The binder covered a largely hydrophobic surface on a Streptococcus glycosyltransferase fragment, made up of exposed β-strands and the helices and loops around them. It was a 94-residue minibinder whose first and third strands paired with the target's strands. All structures and outcomes were computed rather than measured, so every effect on binding is a prediction.

Target sequence: MKVNILMSTYNGQQFLAEQIRSIQDQSYTDWTLFIRDDGSSDNTKEILKDFEHQDSRIHLIDSDKSDNLGVIKSFHKLVNHHRADYYFFSDQDDVWLPNKLELSLKEAQNYLADLPLMVYM

Starting binder, the initial baseline: RVIMLRPADASGAAPAPPFLLAASNSPGGPGAELAFVVAKEAVPAKLRVVLRYDDDDDDERYEEEVDARPSLVPVDEDDPDLYVIKVPIRKLRR

The predicted pose of the binder on its target:
């Protein structure tokens, strides 16, 4: 089972580290976090590089680019980057409770796989 | 809040998965809606949407099958490759 977490960042230096740490602290540990910075001008990219070096589950995409695509197109690039069984969409500033992934994955088990499933929690 | 997507099983020949630009839940607001961005060629006929509020009773869930095609809106009228599926939150709560 492949679980991808997708995050788009833009000028997020104030809250970004707390958000990523909340993902690192999840009770469910078998995830990969893909992050695309959407052309930040603050310290966001340096923060992201530090996390990528310290945690092998964290991967930056387009790190050599400075394009600002806007949040919709930025997430579109992220979702098409690698296939997964589950995609979690994370804002840069909305801290997750420690059991968020675990509870979301359990919730999904209540529903047939005949249709694409979207869960908002 | 978090948004999770699980694509349909391959037996259904599912297109590329949509992704979500979430709208905030506004219990009193008539304009509150969930928005799902999808590539034009990847639009599903239907999707299952589940709302579960983590600051409420954990037993309270709302589920609906949504016809995607009647709700399609272009992301940008000048960019025909991306569409938004809009679902009013009121419909999901019943």
């Amino acid at each position: 089972m492949k679980v991808n977490i997708l995050m788009s960042t833009y000028n997020g230096q104030q809250f970004l580290a707390e958000q990523i740490r909340s993902i690192q602290d999840q009770s469910y540990t078998d995830w990969t976090l893909f992050i695309r910075d959407d052309g930040s001008s603050d310290n966001t990219k340096e923060i992201l590089k530090d996390f990528e070096h310290q945690d092998s589950r964290i991967h930056l995409i387009d790190s050599d680019k400075s394009d600002n695509l806007g949040v919709i197109k930025s997430f579109h690039k992220l979702v098409n980057h690698h296939r997964a069984d589950y995609y979690f969409f994370s804002d840069q500033d909305d801290v997750w409770l420690p059991n968020k992934l675990e509870l979301s994955l359990k919730e999904a088990q209540n529903y047939l796989a005949d249709l694409p499933l979207m869960v908002y929690m | 809040r978090v948004i999770m997507l699980r694509p349909a099983d391959a037996s259904g020949a599912a297109p590329a998965p949509p992704f979500l630009l979430a709208a905030s839940n506004s219990p009193g607001g008539p304009g509150a809606e969930l928005a799902f961005v999808v590539a034009k060629e990847a639009v599903p006929a239907k999707l299952r949407v589940v709302l579960r509020y983590d600051d409420d009773d954990d037993d309270e869930r709302y589920e609906e099958e949504v016809d995607a095609r009647p709700s399609l809106v272009p992301v940008d009228e000048d960019d025909p490759d991306l569409y938004v599926i809009k679902v009013p939150i009121r419909k999901l709560r019943r």

Edits refer to the binder. Each mutant was built on, and compared with, the baseline, meaning the best design up to that point.

The mutant p.Phe19Tyr/p.Pro44Val/p.Arg61Ile had reduced predicted binding. Binder loop residue Phe19 had rested against target Ile72, Phe75, His76, Val79 and Phe89, whereas tyrosine only grazed Phe89, perhaps because its hydroxyl suited this greasy patch poorly. Val44 lost a marginal contact, and Ile61 could not keep the salt bridge to target Glu107. These losses could not be weighed separately.

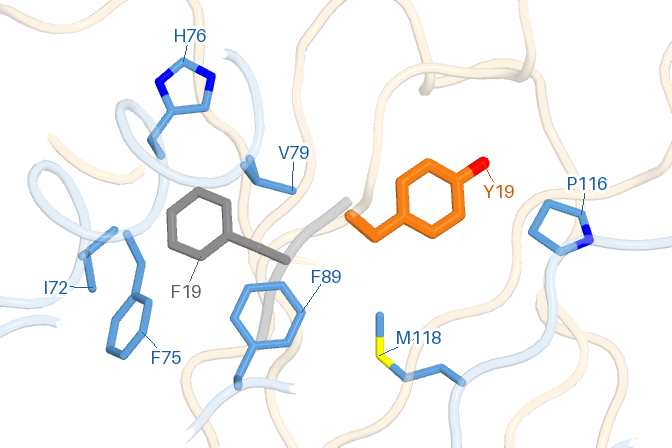
Binder edit p.Phe19Tyr near target Ile72, Phe75, His76, Val79 and Phe89, with the old side chain gray, the new one orange and target residues blue. These views use one predicted model apiece and draw its polar contacts as dashes; the description keeps to bonds found in a majority of the models.

For p.Arg1Met/p.Arg52Tyr/p.Arg61Gln, the predicted effect was negative. The binder's first residue left target Asp94 and Tyr120 for Phe75 and Phe89. Tyr52 kept the third strand's backbone hydrogen bond to target Tyr120, but both salt bridges to target Glu107 disappeared. Leaving that acid without a partner may have contributed.

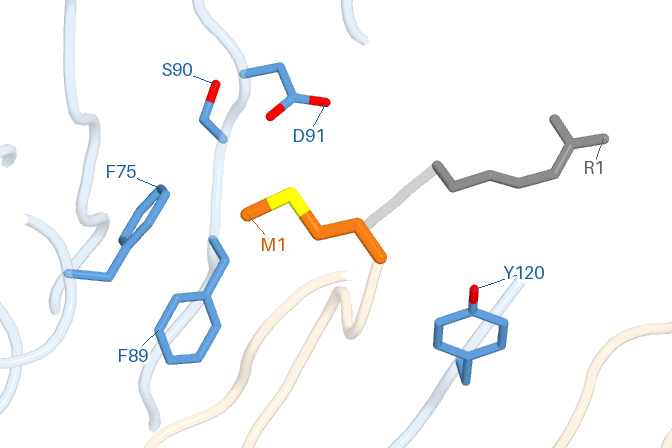
Edit p.Arg1Met near target Phe75, Phe89 and Tyr120, with the old binder laid onto the new pose.

The modelled interface deteriorated with p.Phe19Val/p.Asn25Ile/p.Lys46Arg/p.Arg48Asn. Binder Asn48 preserved strand pairing but lacked arginine's salt bridge to target Asp114, its hydrogen bond to the Leu112 backbone and its packing on Tyr111. Val19 made no stable contact, and Arg46 only brushed target Leu115 and Pro116. New contacts from Ile25 to target Tyr120 apparently did not compensate.

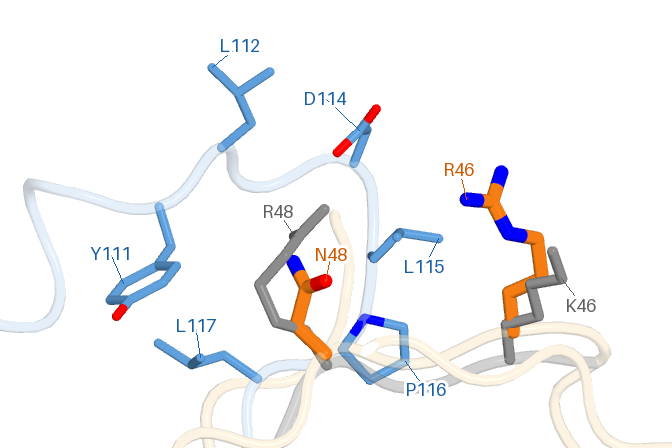
Edits p.Arg48Asn and p.Lys46Arg beside target Tyr111, Leu112, Asp114 and Leu115.

With p.Arg6Glu/p.Phe19His/p.Pro44Ser, predicted binding was sharply reduced. The complex could not be modelled with confidence, so no new contacts could be assigned. In the binder's first strand, Arg6 had hydrogen-bonded to the backbone of target Ala108, Tyr111 and Leu112. Glutamate cannot donate such bonds, which offered a plausible explanation, although the other edits could also have mattered.

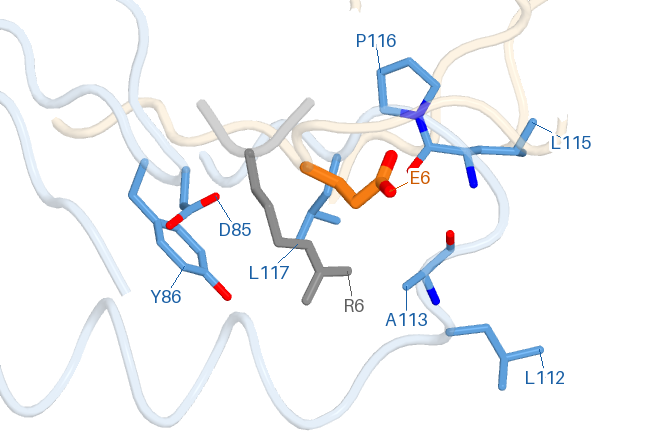
Edit p.Arg6Glu near target Tyr86, Leu112, Ala113 and Leu117.

The combination p.Arg1Tyr/p.Leu20Val/p.Pro44Met/p.Lys46Met was inferior by the score. Binder Tyr1 retained the contacts with target Asp94 and Tyr120, and Met46 still lay against target Leu115. Positions 20 and 44 lost faint contacts and binder Phe19 left target Ile72, but these small shifts gave no clear explanation.

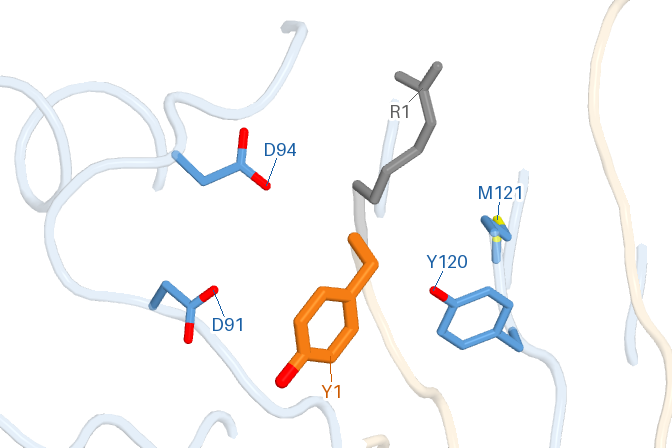
Edit p.Arg1Tyr beside target Asp94 and Tyr120.

The single edit p.Leu47Gln had a negative predicted effect. In the binder's third strand, leucine had only skimmed target Leu115 and Pro116, while glutamine packed on Pro116 and hydrogen-bonded to its backbone. Binder Leu5 also shifted from target Tyr87 to Phe89. The cost of placing an amide in nonpolar surroundings may have exceeded the value of the new bond.

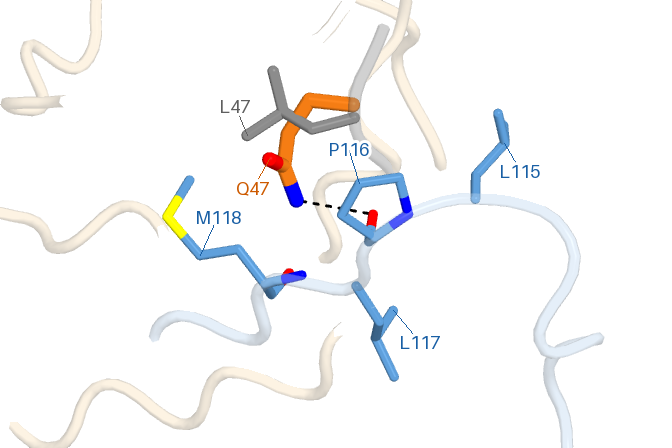
Edit p.Leu47Gln beside target Leu115, Pro116 and Met118.

Predicted binding was essentially unchanged by p.Asn25Val. The binder's loop asparagine had no stable target contact, and valine reached target Tyr120. That gain may have been offset as binder Leu5, Pro17 and Phe19 lost packing on target Met118, Tyr87 and Ile72, respectively. The edit was not retained.

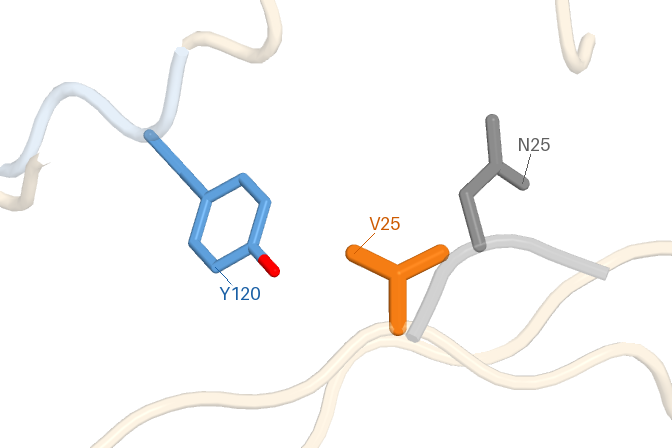
Edit p.Asn25Val near target Tyr120, with the old binder laid onto the new pose.

Introducing p.Phe19Met/p.Leu47Trp/p.Arg52Phe/p.Asp54Met reduced predicted binding. Binder Met19 covered only target Ile72 and Phe75, while Trp47 settled against Pro116 and Met118. Phe52 and Met54 gave up salt bridges to target Glu107 and Lys100, with Met54 touching Leu103 instead. Lost charge pairing or added bulk could have been responsible.

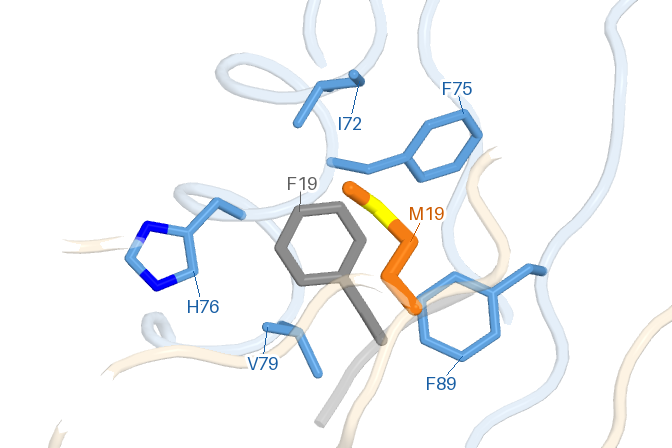
Edit p.Phe19Met near target Ile72, Phe75, His76, Val79 and Phe89.

The predicted effect of p.Arg1Gly was about neutral, and the baseline was kept. The binder's backbone hydrogen bond to target Asp94 and its packing on Tyr120 faded to slight contacts, while binder Leu47 gained packing on target Met118. The terminal arginine therefore appeared dispensable.

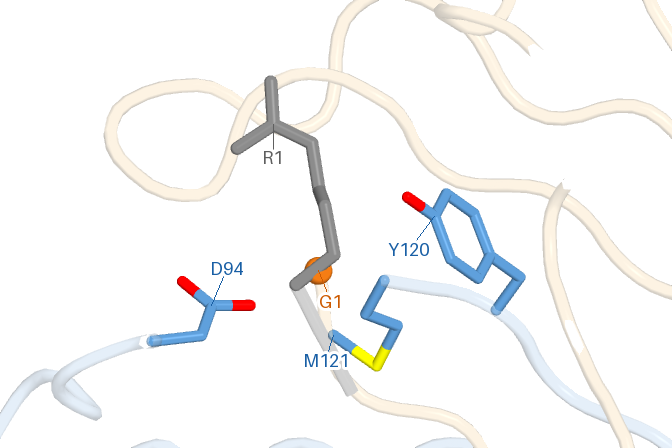
Edit p.Arg1Gly near target Asp94, Tyr120 and Met121.

The mutant p.Pro7Ile was inferior by the score. Both residues, just past the binder's first strand, packed on target Tyr87, so contacts did not explain the result. Proline's rigid ring may have helped to shape the loop.

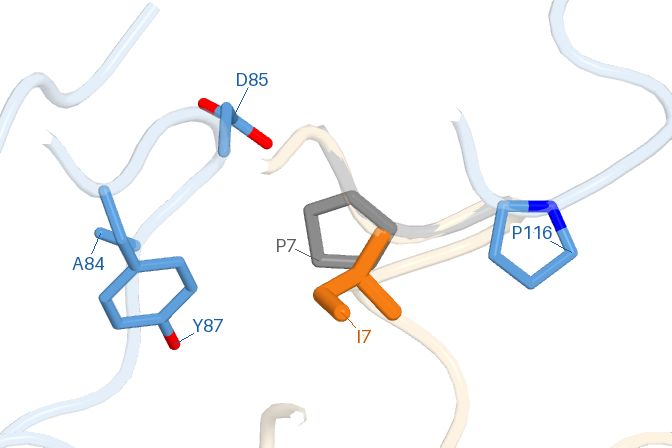
Edit p.Pro7Ile near target Ala84, Asp85, Tyr87 and Pro116.

Under p.Arg1Leu/p.Arg6Val/p.Ala8Leu, the modelled interface deteriorated. Binder Val6 lost all of arginine's stable contacts, Leu8 left target Leu115 and Pro116, and Leu1 moved to target Lys100. Binder Val2 and Ile3 also lost their backbone bonds to target Met121 and Phe89. This loosening of the first strand was consistent with Arg6 serving as an anchor, although that edit was not tested alone.

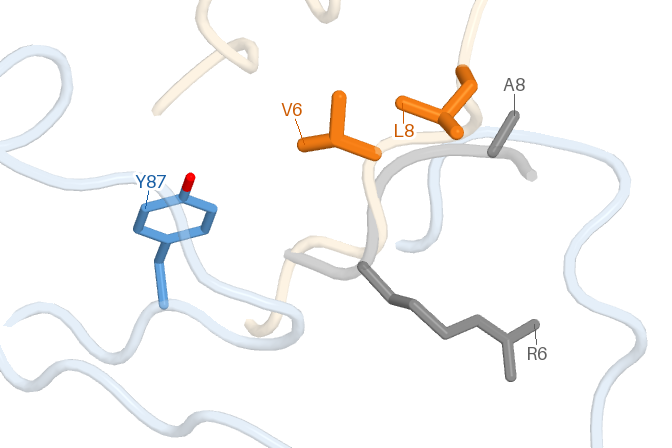
Edits p.Arg6Val and p.Ala8Leu near target Tyr87, with the old binder laid onto the new pose.

On its own, p.Phe19Met left predicted binding about the same and was not adopted. Methionine retained only target Phe89 from the patch that phenylalanine had covered. Broad aromatic coverage thus seemed inessential, suggesting that the earlier mutant containing Met19 had suffered from its other edits or their combination.

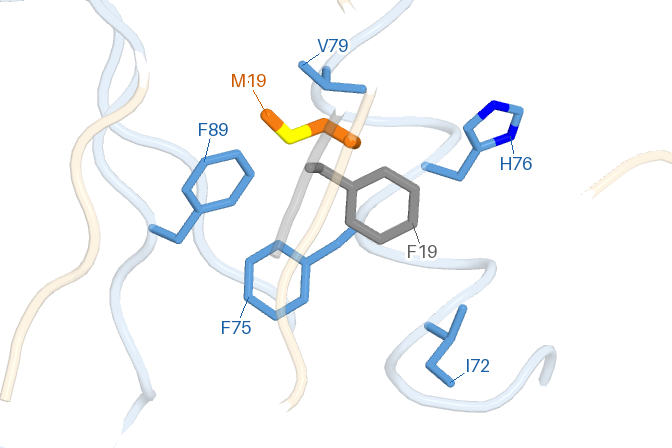
Edit p.Phe19Met shown with target Ile72, Phe75, His76, Val79 and Phe89.

The mutant p.Leu5Phe/p.Leu20Pro/p.Leu47Val/p.Arg52Val had improved predicted binding and became the baseline. Binder Phe5 kept leucine's backbone bond to target Tyr87 and its packing on Tyr87 and Met118, and also reached Phe89, Pro116 and Leu117. Pro20 packed on target Phe89, while Val47 made only light contact. Val52 preserved strand pairing without the salt bridge to target Glu107, which was evidently not required. Fuller coverage of the hydrophobic strands was a likely benefit, but no edit could be credited individually.

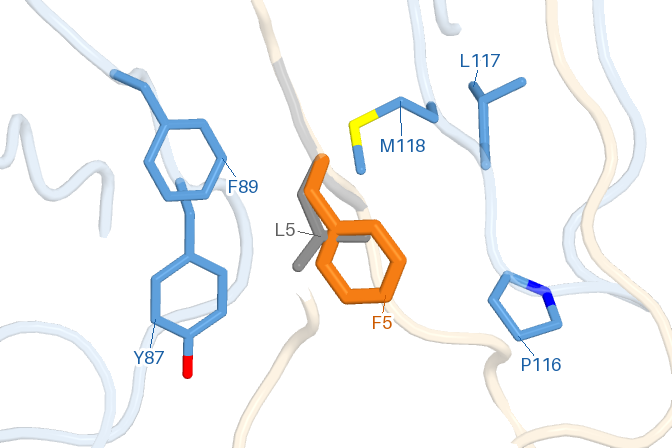
Edit p.Leu5Phe among target Tyr87, Phe89, Pro116, Leu117 and Met118.

For p.Ile3Ala/p.Ala14Leu/p.Pro17Leu, the predicted effect was positive, and these edits were also carried forward. Binder Ala3 kept its backbone bond to target Phe89 but ceased packing on Phe89 and Met118. Binder Pro20 now reached target Met118 and Tyr120, and Ala35 formed a backbone hydrogen bond to Tyr120, perhaps because the smaller residue made room. Leu17 retained packing on target Val79 and Tyr87 and added a backbone bond to Asn80, while Leu14 had no stable contact. Their separate contributions remained unresolved.

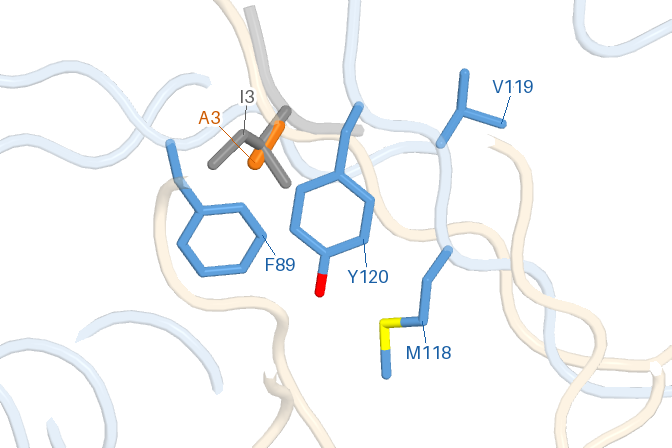
Edit p.Ile3Ala beside target Phe89, Met118, Val119 and Tyr120.

Predicted binding was reduced by p.Met4Leu. In the binder's first strand, leucine kept the contacts with target Phe88, Ser104, Ala108 and Val119 but no longer reached Tyr86, and binder Arg6 lost packing on target Ala113. Despite gains elsewhere, the longer, unbranched methionine seemed to fit this pocket better.

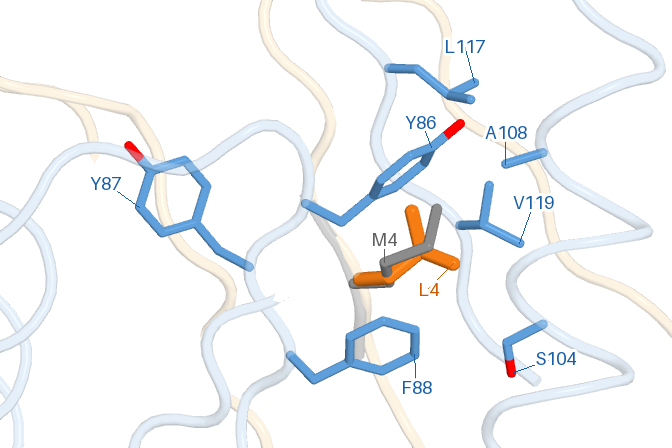
Edit p.Met4Leu among target Tyr86, Phe88, Ser104, Ala108 and Val119.

Applied to the current baseline, p.Asn25Val was superior by the score and was retained. Neither residue had a stable target contact. Binder Ala23 replaced Ala3 against target Tyr120, and binder Val50 and Leu82 gained packing on target Val119 and Lys73. The effect was probably indirect, through the loop's conformation, and depended on context, since the same edit had been neutral in the starting design.

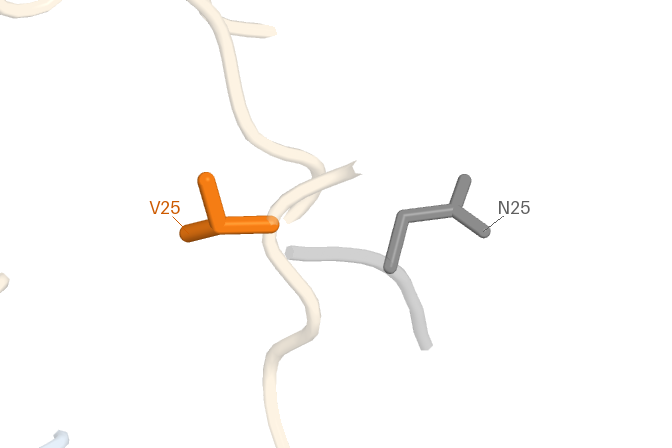
Edit p.Asn25Val, with no target residue close enough to be drawn.

The best design overall carried p.Ile3Ala/p.Leu5Phe/p.Ala14Leu/p.Pro17Leu/p.Leu20Pro/p.Asn25Val/p.Leu47Val/p.Arg52Val. Its predicted binding was greatly improved over the start, and its interface was modelled with confidence.

Final binder sequence: RVAMFRPADASGALPALPFPLAASVSPGGPGAELAFVVAKEAVPAKVRVVLVYDDDDDDERYEEEVDARPSLVPVDEDDPDLYVIKVPIRKLRR

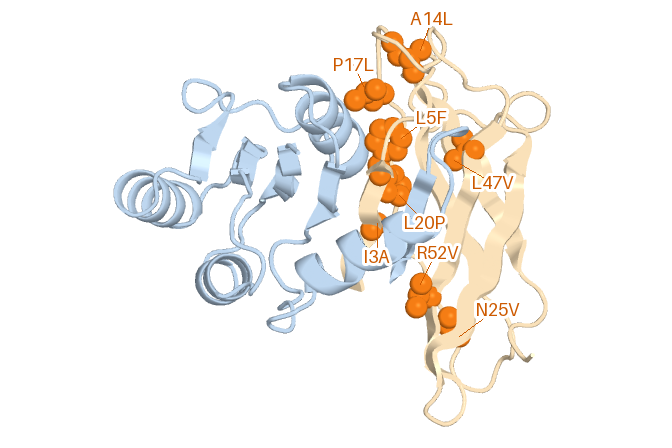
The whole final complex, with the target pale blue, the binder pale orange and side chains that differ from the start as orange spheres.

For this target, the predictions favored backbone pairing from binder positions 2–6 and 48–52 to target Tyr87, Phe89 and Pro116–Met121. On that framework, they favored methionine at binder position 4 and proline at 7, together with arginines at 6 and 48 to engage the target loop around Leu112. The preferred combinations placed an aromatic ring at binder position 5 and a small residue at 3, with nonpolar residues at 17, 20, 25, 47 and 52. Binder position 19 accepted phenylalanine or methionine, and position 1 needed no side chain in the starting design.

The predictions argued against leucine at binder position 4, isoleucine at 7 and glutamine at 47. Less certainly, because the edits came in groups, they disfavored replacing binder Arg6 or Arg48, putting a polar or short side chain at 19, or removing Arg61, the remaining salt-bridge partner of target Glu107.